The target is a DUF2383 domain-containing protein from Eubacteriales.

Target sequence: MVTEADRAVLDESYKNTRMGREAINTIIGKVEDDELALDLNRQACKFVQLEEKIQKKYQKASETPPEDSLMNRTMLWGGIQMNTLLNASTEHIADMMIQGNTKGITELMKVVKKNKGVQKEYYELAQELMDFEEKNIEKLKAYLR

Starting antibody Fv, numbered sequentially along each chain: VH: EVQLVESGGGLIQPGGSLRLSCAASGFGGVIPPMSWVRQAPGKGLEWVSIITKSGRTYYADSVKGRFTISRDISKNTLYLQMNSLRAEDTAVYYCASQLLYPSLNYWGQGTLVTVSS VL: DIVMTQSPSSVSASVGDRVTITCRASQGIDSYLAWYQQKPGKAPRLLIYAAVALQSGVPSRFSGSGSGTDFTLTISSLQPEDFATYYCQQAEGFPLTFGPGTKVEIK

Co-folded model of the target and the binder:
Amino acid sequence: MVTEADRAVLDESYKNTRMGREAINTIIGKVEDDELALDLNRQACKFVQLEEKIQKKYQKASETPPEDSLMNRTMLWGGIQMNTLLNASTEHIADMMIQGNTKGITELMKVVKKNKGVQKEYYELAQELMDFEEKNIEKLKAYLR
Amino acid sequence: EVQLVESGGGLIQPGGSLRLSCAASGFGGVIPPMSWVRQAPGKGLEWVSIITKSGRTYYADSVKGRFTISRDISKNTLYLQMNSLRAEDTAVYYCASQLLYPSLNYWGQGTLVTVSS
Amino acid sequence: DIVMTQSPSSVSASVGDRVTITCRASQGIDSYLAWYQQKPGKAPRLLIYAAVALQSGVPSRFSGSGSGTDFTLTISSLQPEDFATYYCQQAEGFPLTFGPGTKVEIK
């Protein structure tokens, strides 16, 4: 049985993975550095895998994921509009992606801390996502030149 | 809409040379990583070569030293120079592109290369 | 080179059947696997990327699963247009390699 606390954590986890994937989709065409492009592509694959895990949790619970179809194509991950970049140097893209992953972590952490008694499986999925975003940040730091 | 159109296939004798072209359009001025993939008659798919966005090239062992991938960014055209052709190079050659995720998102319809006496 | 294998090499099935195709990598490839559909005389079409995600325009009856070395493609209820050959492909490292294919035929 899914509680309001369970739903809050799962919904934020879902939003987080989708925003991360879409941020990469938005900027990948502007990436000139092969190694950064590969790292971002790999990060996108992992966001997709986490998204599929979360979708399976909704299905098991007979719940529907939150709609984000009303979101503007202008992406505001980490408070940054990815689709309006005029100059997308390797360092600027890495910096923006670090900020986005950091925001993803802090927003999910706030939801986890506000919601007590969350079932272990939902809590562990949120933790897996935050751990992944920490690893993303460490990888991206290599491009701050 | 992305379109990839291969050309330059034909019949050639063993030891000969041939250059394939792939005209790309619809990428909005951005050149993604591009691959050649071939399929021998009645057989499966075999990746041949890739040129990355930065221009680095990679080859399957079966073609290293004989094939050269290149591109002309101004013409949005990918090339495959095939030298020292062998009968086992007979295949349909596809041009394909990778955009996001390590997968080939767009494919041309292919051009046939036949290497026989 | 990362060797990809597929099983079965062919399957005969009826419309409405559930079909499962497996793909195995000779070493770990994380989630860097794609599935393609190819009909005779046509170019391949991307179905599944990142091992699990449907490409845009692909019907929801297709699904992918797996990570590491073992992967599956499932067609939950086979349709007439699904009779084709299916290939997996790893993109963990160069050379990029395909499985040998699985032909899905009308029973």

All the structures and binding effects that follow are predicted by computation, and none is measured.

## Step 1: heavy Y101T

We begin in CDR-H3 with heavy Y101T, which is predicted to be deleterious. The tyrosine lies against A44, C45 and V48 on a target helix. Threonine makes no lasting contact, and neighbouring heavy L100 loses touch with target N25, although heavy P102 picks up target N41. The small, branched side chain probably cannot span the surface that the ring covers. The starting design remains our best so far, the incumbent.

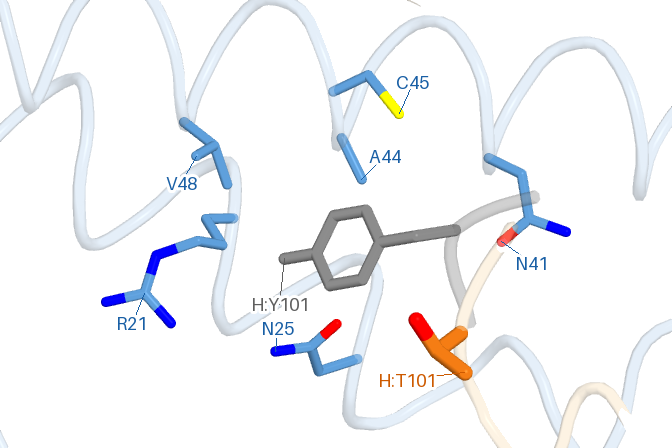
Heavy Y101T, with the old side chain in gray, the new one in orange, and target residues including A44, C45 and V48 in blue. The close-ups each come from a single predicted structure, whose polar contacts are dashed; the text counts only contacts that most of the models share.

## Step 2: heavy V30I + Y58F

For heavy V30I + Y58F, the prediction is neutral. In CDR-H1, isoleucine rests on target G29 just as valine does, so its extra carbon seems to add little. Heavy position 58 has no consistent contact with the target, with or without its hydroxyl. We keep neither substitution.

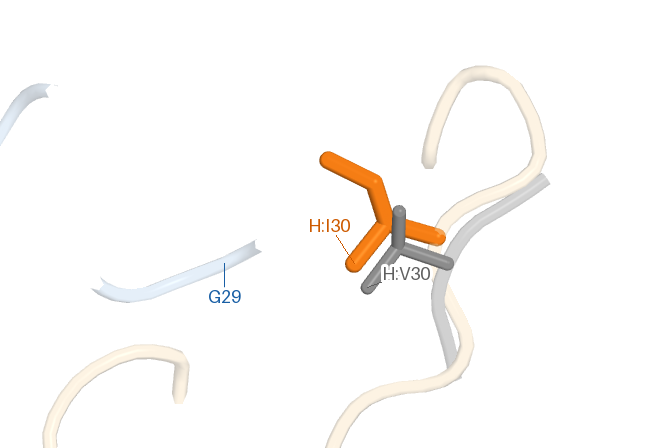
Heavy V30I beside target G29.

## Step 3: light A50V

Light A50V, in CDR-L2, is predicted to be strongly deleterious. Alanine sits directly against target C45. With valine, the antibody cannot be placed reliably on the target, so we have no new contacts to read. A plausible explanation is that the loop comes too close to the helix to accommodate a branched side chain. Alanine stays.

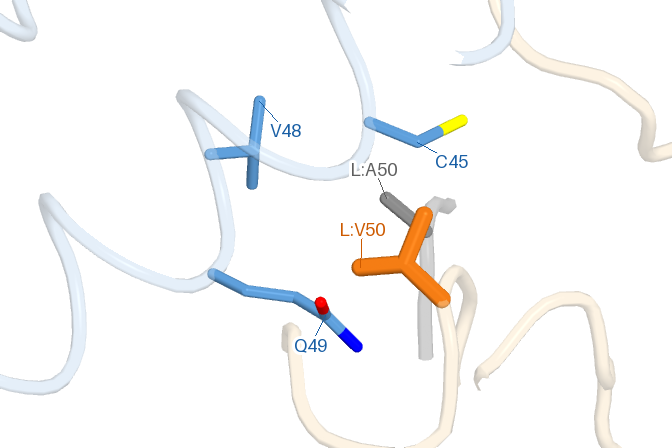
Light A50V with target C45, V48 and Q49.

## Step 4: heavy V30I + N105D

Next comes heavy V30I + N105D, and the predicted effect is beneficial. The contacts do not explain why. Heavy I30 now only grazes target G29, and heavy position 105, in CDR-H3, gains a negative charge without engaging the target. Meanwhile, heavy K53 loses its contact with target V31, and heavy S54 its backbone hydrogen bond to target D34. We cannot credit either substitution alone, and both enter the incumbent.

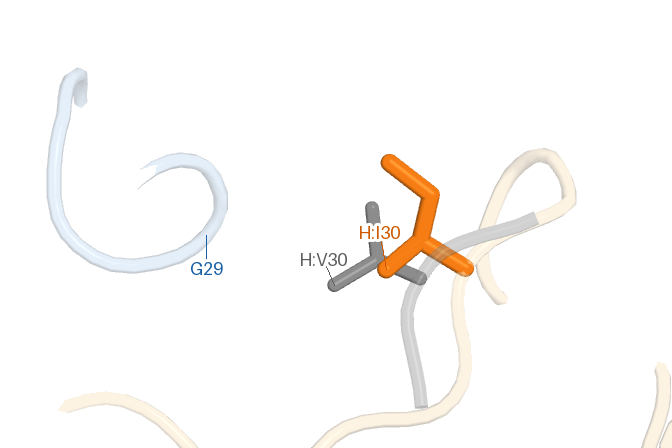
The heavy V30I substitution, shown with target G29.

## Step 5: light Y32L

In CDR-L1, light Y32L is predicted to be neutral. Leucine covers target R42 and C45 as tyrosine does, suggesting that nonpolar bulk can serve here without a ring. In CDR-H3, heavy Y101 gains a hydrogen bond to target N25, while heavy L100 loses contact with target I24 and I28 and its backbone hydrogen bond to target N41. The incumbent keeps its tyrosine.

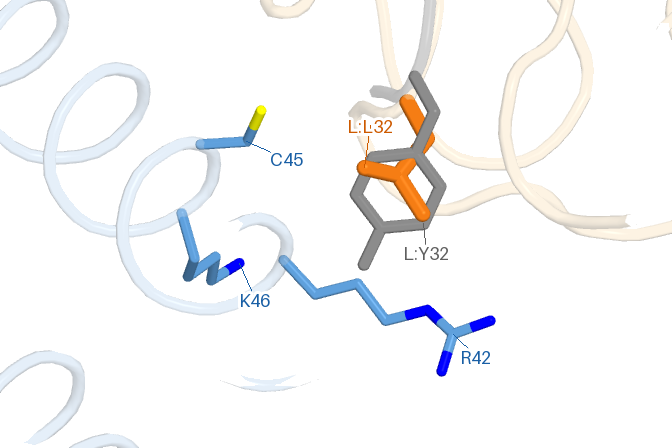
Light Y32L with target R42, C45 and K46.

## Step 6: light A53G

A beneficial effect is predicted for light A53G, in CDR-L2. Alanine only brushes target V48 and E52, and glycine only V48. The gains appear elsewhere: light Y49 forms a hydrogen bond to target R21, heavy K53 returns to target V31, and heavy S54 recovers its backbone hydrogen bond to target D34. Perhaps losing the methyl group, or gaining backbone freedom, lets the antibody settle more comfortably. We carry the glycine forward.

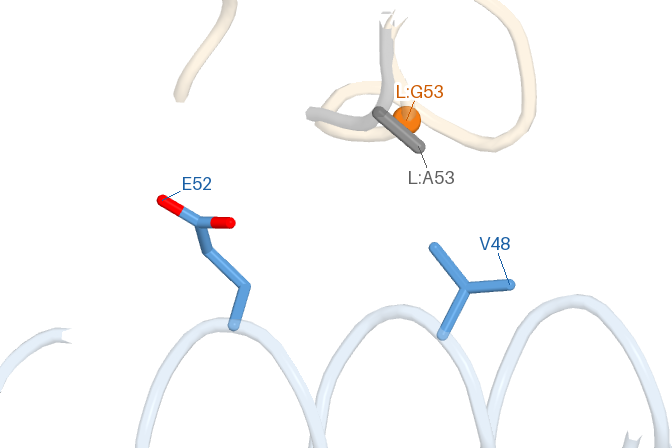
Light A53G near target V48 and E52.

## Step 7: heavy Y58F

On its own, heavy Y58F is predicted to make essentially no difference. Neither ring holds a contact with the target, so the hydroxyl appears dispensable, and the incumbent is unchanged. Read alongside step 2, this hints that heavy V30I also does little by itself, though the backgrounds differ.

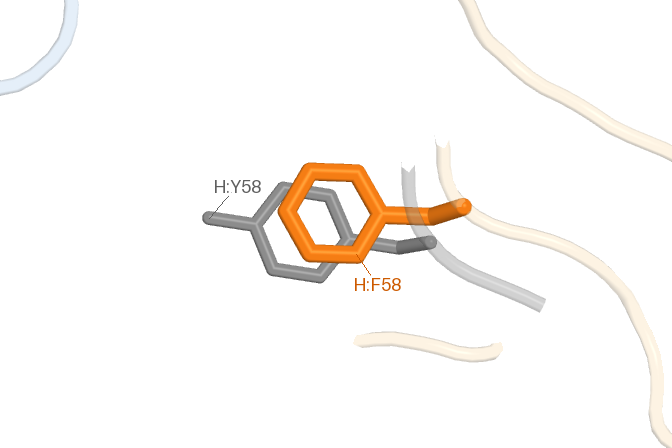
Heavy Y58F, with no target residue near enough to draw.

## Step 8: heavy T52N + R56Y

The CDR-H2 pair heavy T52N + R56Y is predicted to be severely deleterious. In the incumbent, heavy T52 hydrogen-bonds to target D34, and heavy R56 forms a salt bridge with target E35. Asparagine still touches D34 but lacks the bond, while tyrosine gives up the bridge and merely skims D34. Light Y49 also loses its bond to target R21. Removing a positive charge beside this acidic patch may be costly, but we cannot separate the two substitutions. Both are dropped.

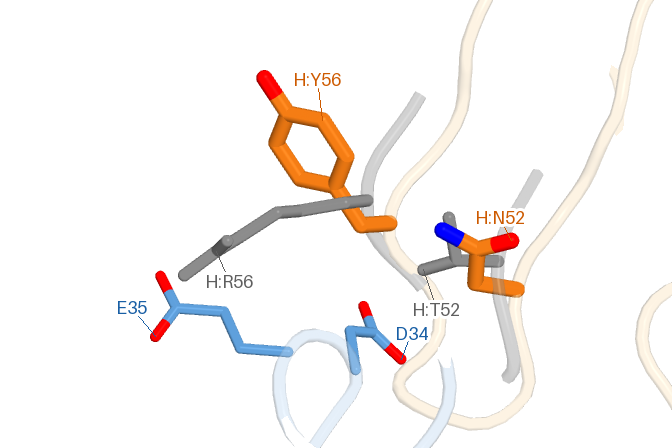
Heavy T52N + R56Y with target D34 and E35.

## Step 9: light Y49E

Light Y49E, a framework substitution, comes out as deleterious in the prediction. Tyrosine both hydrogen-bonds to target R21 and leans on target V48. Glutamate makes a salt bridge with R21 but leaves V48 behind. The charge pair apparently does not repay the lost nonpolar contact, so we retain tyrosine.

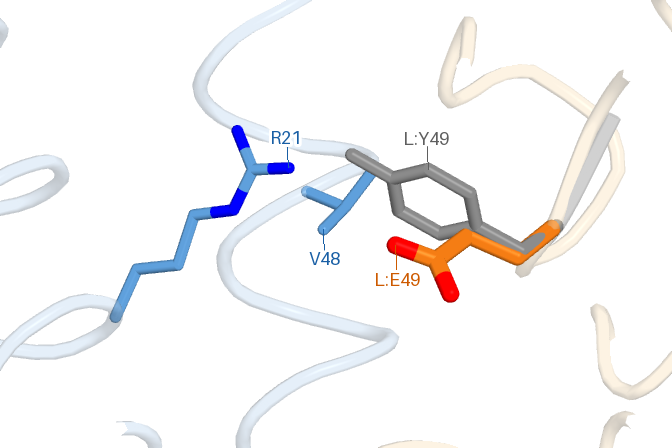
Light Y49E alongside target R21 and V48.

## Step 10: heavy L100Y + light Y49Q

Changing both chains, with heavy L100Y + light Y49Q, is predicted to be deleterious. At heavy 100, tyrosine keeps target N25 and I28 and the backbone bond to target N41, but loses leucine's contacts with target I24 and A44. At light 49, glutamine makes no bond to target R21 and scarcely reaches target V48. Heavy L99 and P102 gain contacts with N41, while light A50 loses a backbone bond to target Q49. Poorer nonpolar fit at either site could be responsible, and the incumbent stands.

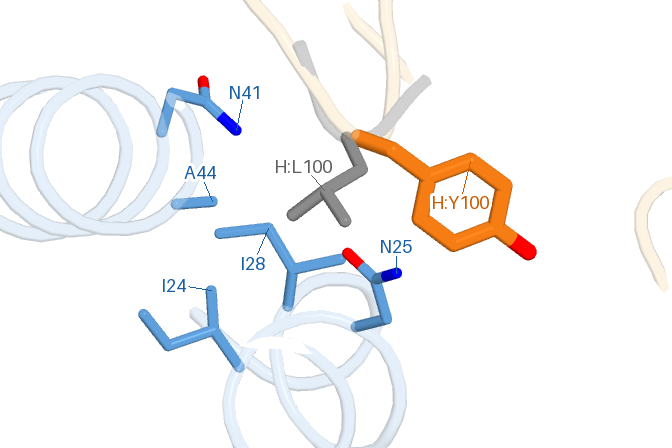
Heavy L100Y among target I24, N25, I28, N41 and A44.

## Step 11: light Y49D

With light Y49D, the predicted effect is strongly deleterious. Aspartate holds neither target R21 nor V48, and the disturbance extends to CDR-H3: heavy Y101 leaves target A44 and C45 and picks up L38, while heavy L100 loses target N25. Aspartate is shorter than glutamate, so it probably brings the same charge without the reach for a salt bridge. Every replacement tried at light 49 weakens or removes the V48 contact, and tyrosine stays.

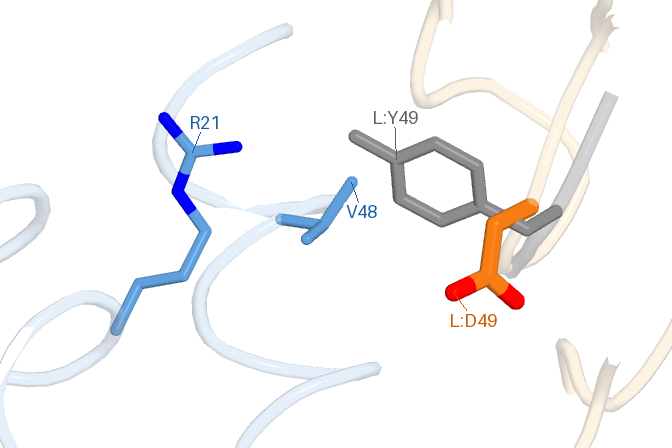
Light Y49D with target R21 and V48.

## Step 12: heavy T52H

Back in CDR-H2, heavy T52H is predicted to be neutral. Histidine lies against target D34 without threonine's hydrogen bond, and heavy S54 loses its backbone bond to the same residue. A new salt bridge from heavy K53 to target E32 may compensate. The threonine's bond therefore seems replaceable, and its loss alone is unlikely to explain step 8. Histidine is not adopted.

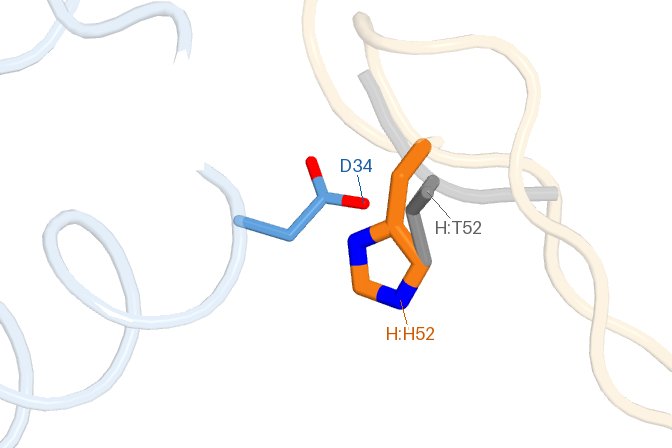
Heavy T52H next to target D34.

## Step 13: heavy Y101Q + light V52Q

Together, heavy Y101Q + light V52Q are predicted to be highly deleterious. In the incumbent, heavy Y101 hydrogen-bonds to target R21 and covers A44, C45 and V48, while light V52, in CDR-L2, meets target V48, Q49 and E52. The variant yields no trustworthy arrangement of the complex. Flexible, polar glutamines may be poor partners for the nonpolar surface around V48, but we cannot apportion the loss. Neither goes forward.

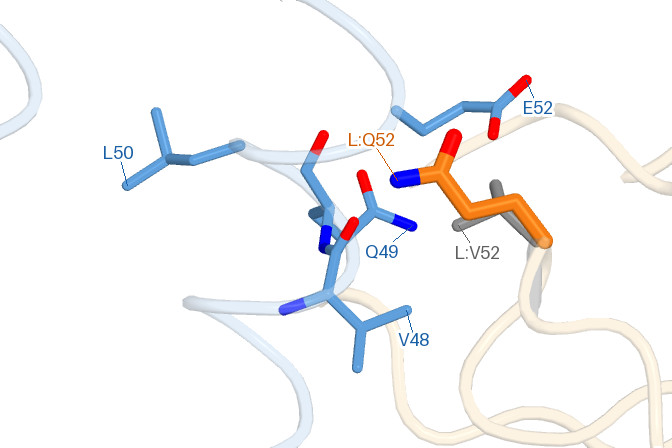
Light V52Q, laid onto the incumbent's pose, with target V48, Q49, L50 and E52.

## Step 14: heavy Y101I

The prediction for heavy Y101I is strongly deleterious. Isoleucine touches target N41, giving up tyrosine's hydrogen bond to target R21 and its coverage of A44, C45 and V48. Hydrophobic character alone seems insufficient. Like threonine, isoleucine branches near the backbone and lacks the long, flat ring that this site appears to favor. We keep the incumbent.

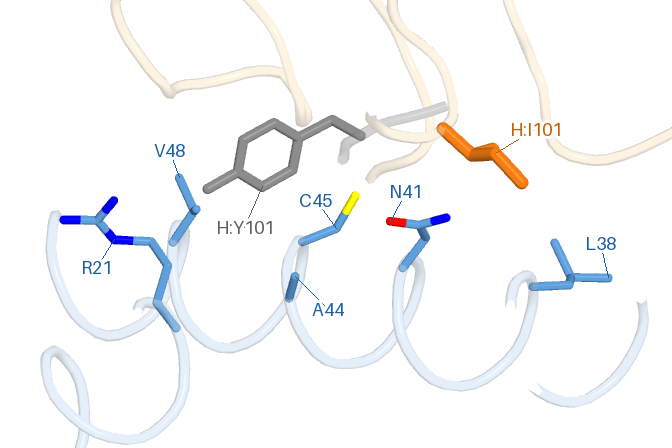
Heavy Y101I with target R21, L38, N41, A44, C45 and V48.

## Step 15: heavy P102L

Heavy P102L, in CDR-H3, is predicted to be beneficial. Proline contacts target C45, whereas leucine reaches target L38 and N41. Nearby, heavy L99 gains target I28 and heavy Y101 a hydrogen bond to target N25; heavy K53 also trades target V31 for E32. Leucine plausibly supplies a nonpolar partner for L38 while freeing the loop from proline's constraint. It joins the incumbent.

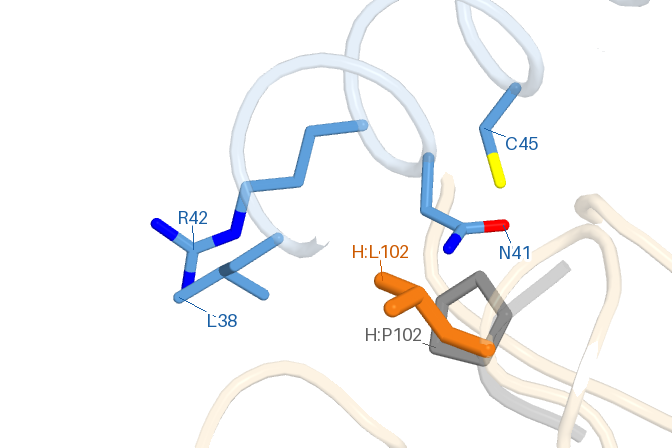
Heavy P102L with target L38, N41, R42 and C45.

The best design overall thus carries heavy V30I + P102L + N105D and light A53G. Its predicted binding is far better than that of the starting antibody, and its interface is modelled with confidence.

Final sequence: VH: EVQLVESGGGLIQPGGSLRLSCAASGFGGIIPPMSWVRQAPGKGLEWVSIITKSGRTYYADSVKGRFTISRDISKNTLYLQMNSLRAEDTAVYYCASQLLYLSLDYWGQGTLVTVSS VL: DIVMTQSPSSVSASVGDRVTITCRASQGIDSYLAWYQQKPGKAPRLLIYAAVGLQSGVPSRFSGSGSGTDFTLTISSLQPEDFATYYCQQAEGFPLTFGPGTKVEIK

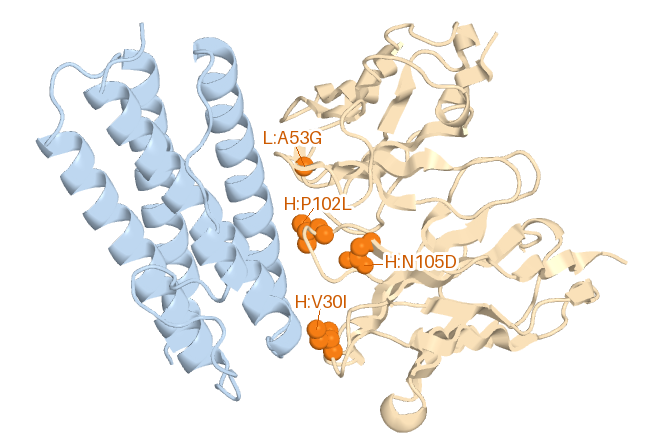
The whole final complex, with the target in pale blue, the antibody in pale orange, and side chains that differ from the start as orange spheres.

So what does this target want from a binder? The predictions favor covering its helical surface at A44, C45 and V48 with tyrosines at heavy 101 and light 49, which also hydrogen-bond to target R21. Around them, the favored design uses leucines at heavy 99, 100 and 102 to engage target N25, I28, L38 and N41. In CDR-L2, the preference is for small residues, alanine at light 50 and glycine at light 53.

Charged partners complete the modelled interface: heavy K53 with target E32, light D30 with target K46, and light E92 with target R42. Heavy T52 and S54 offer hydrogen bonds to target D34, and keeping heavy R56 nearby looks prudent, though it is never changed alone. There is some latitude for histidine at heavy 52, phenylalanine at heavy 58 and leucine at light 32.

The predictions argue against replacing the heavy 101 ring with a smaller side chain, putting an acid at light 49, or crowding light 50 with valine. At the centre of this site, they favor preserving close nonpolar contact, even when a salt bridge is offered in exchange.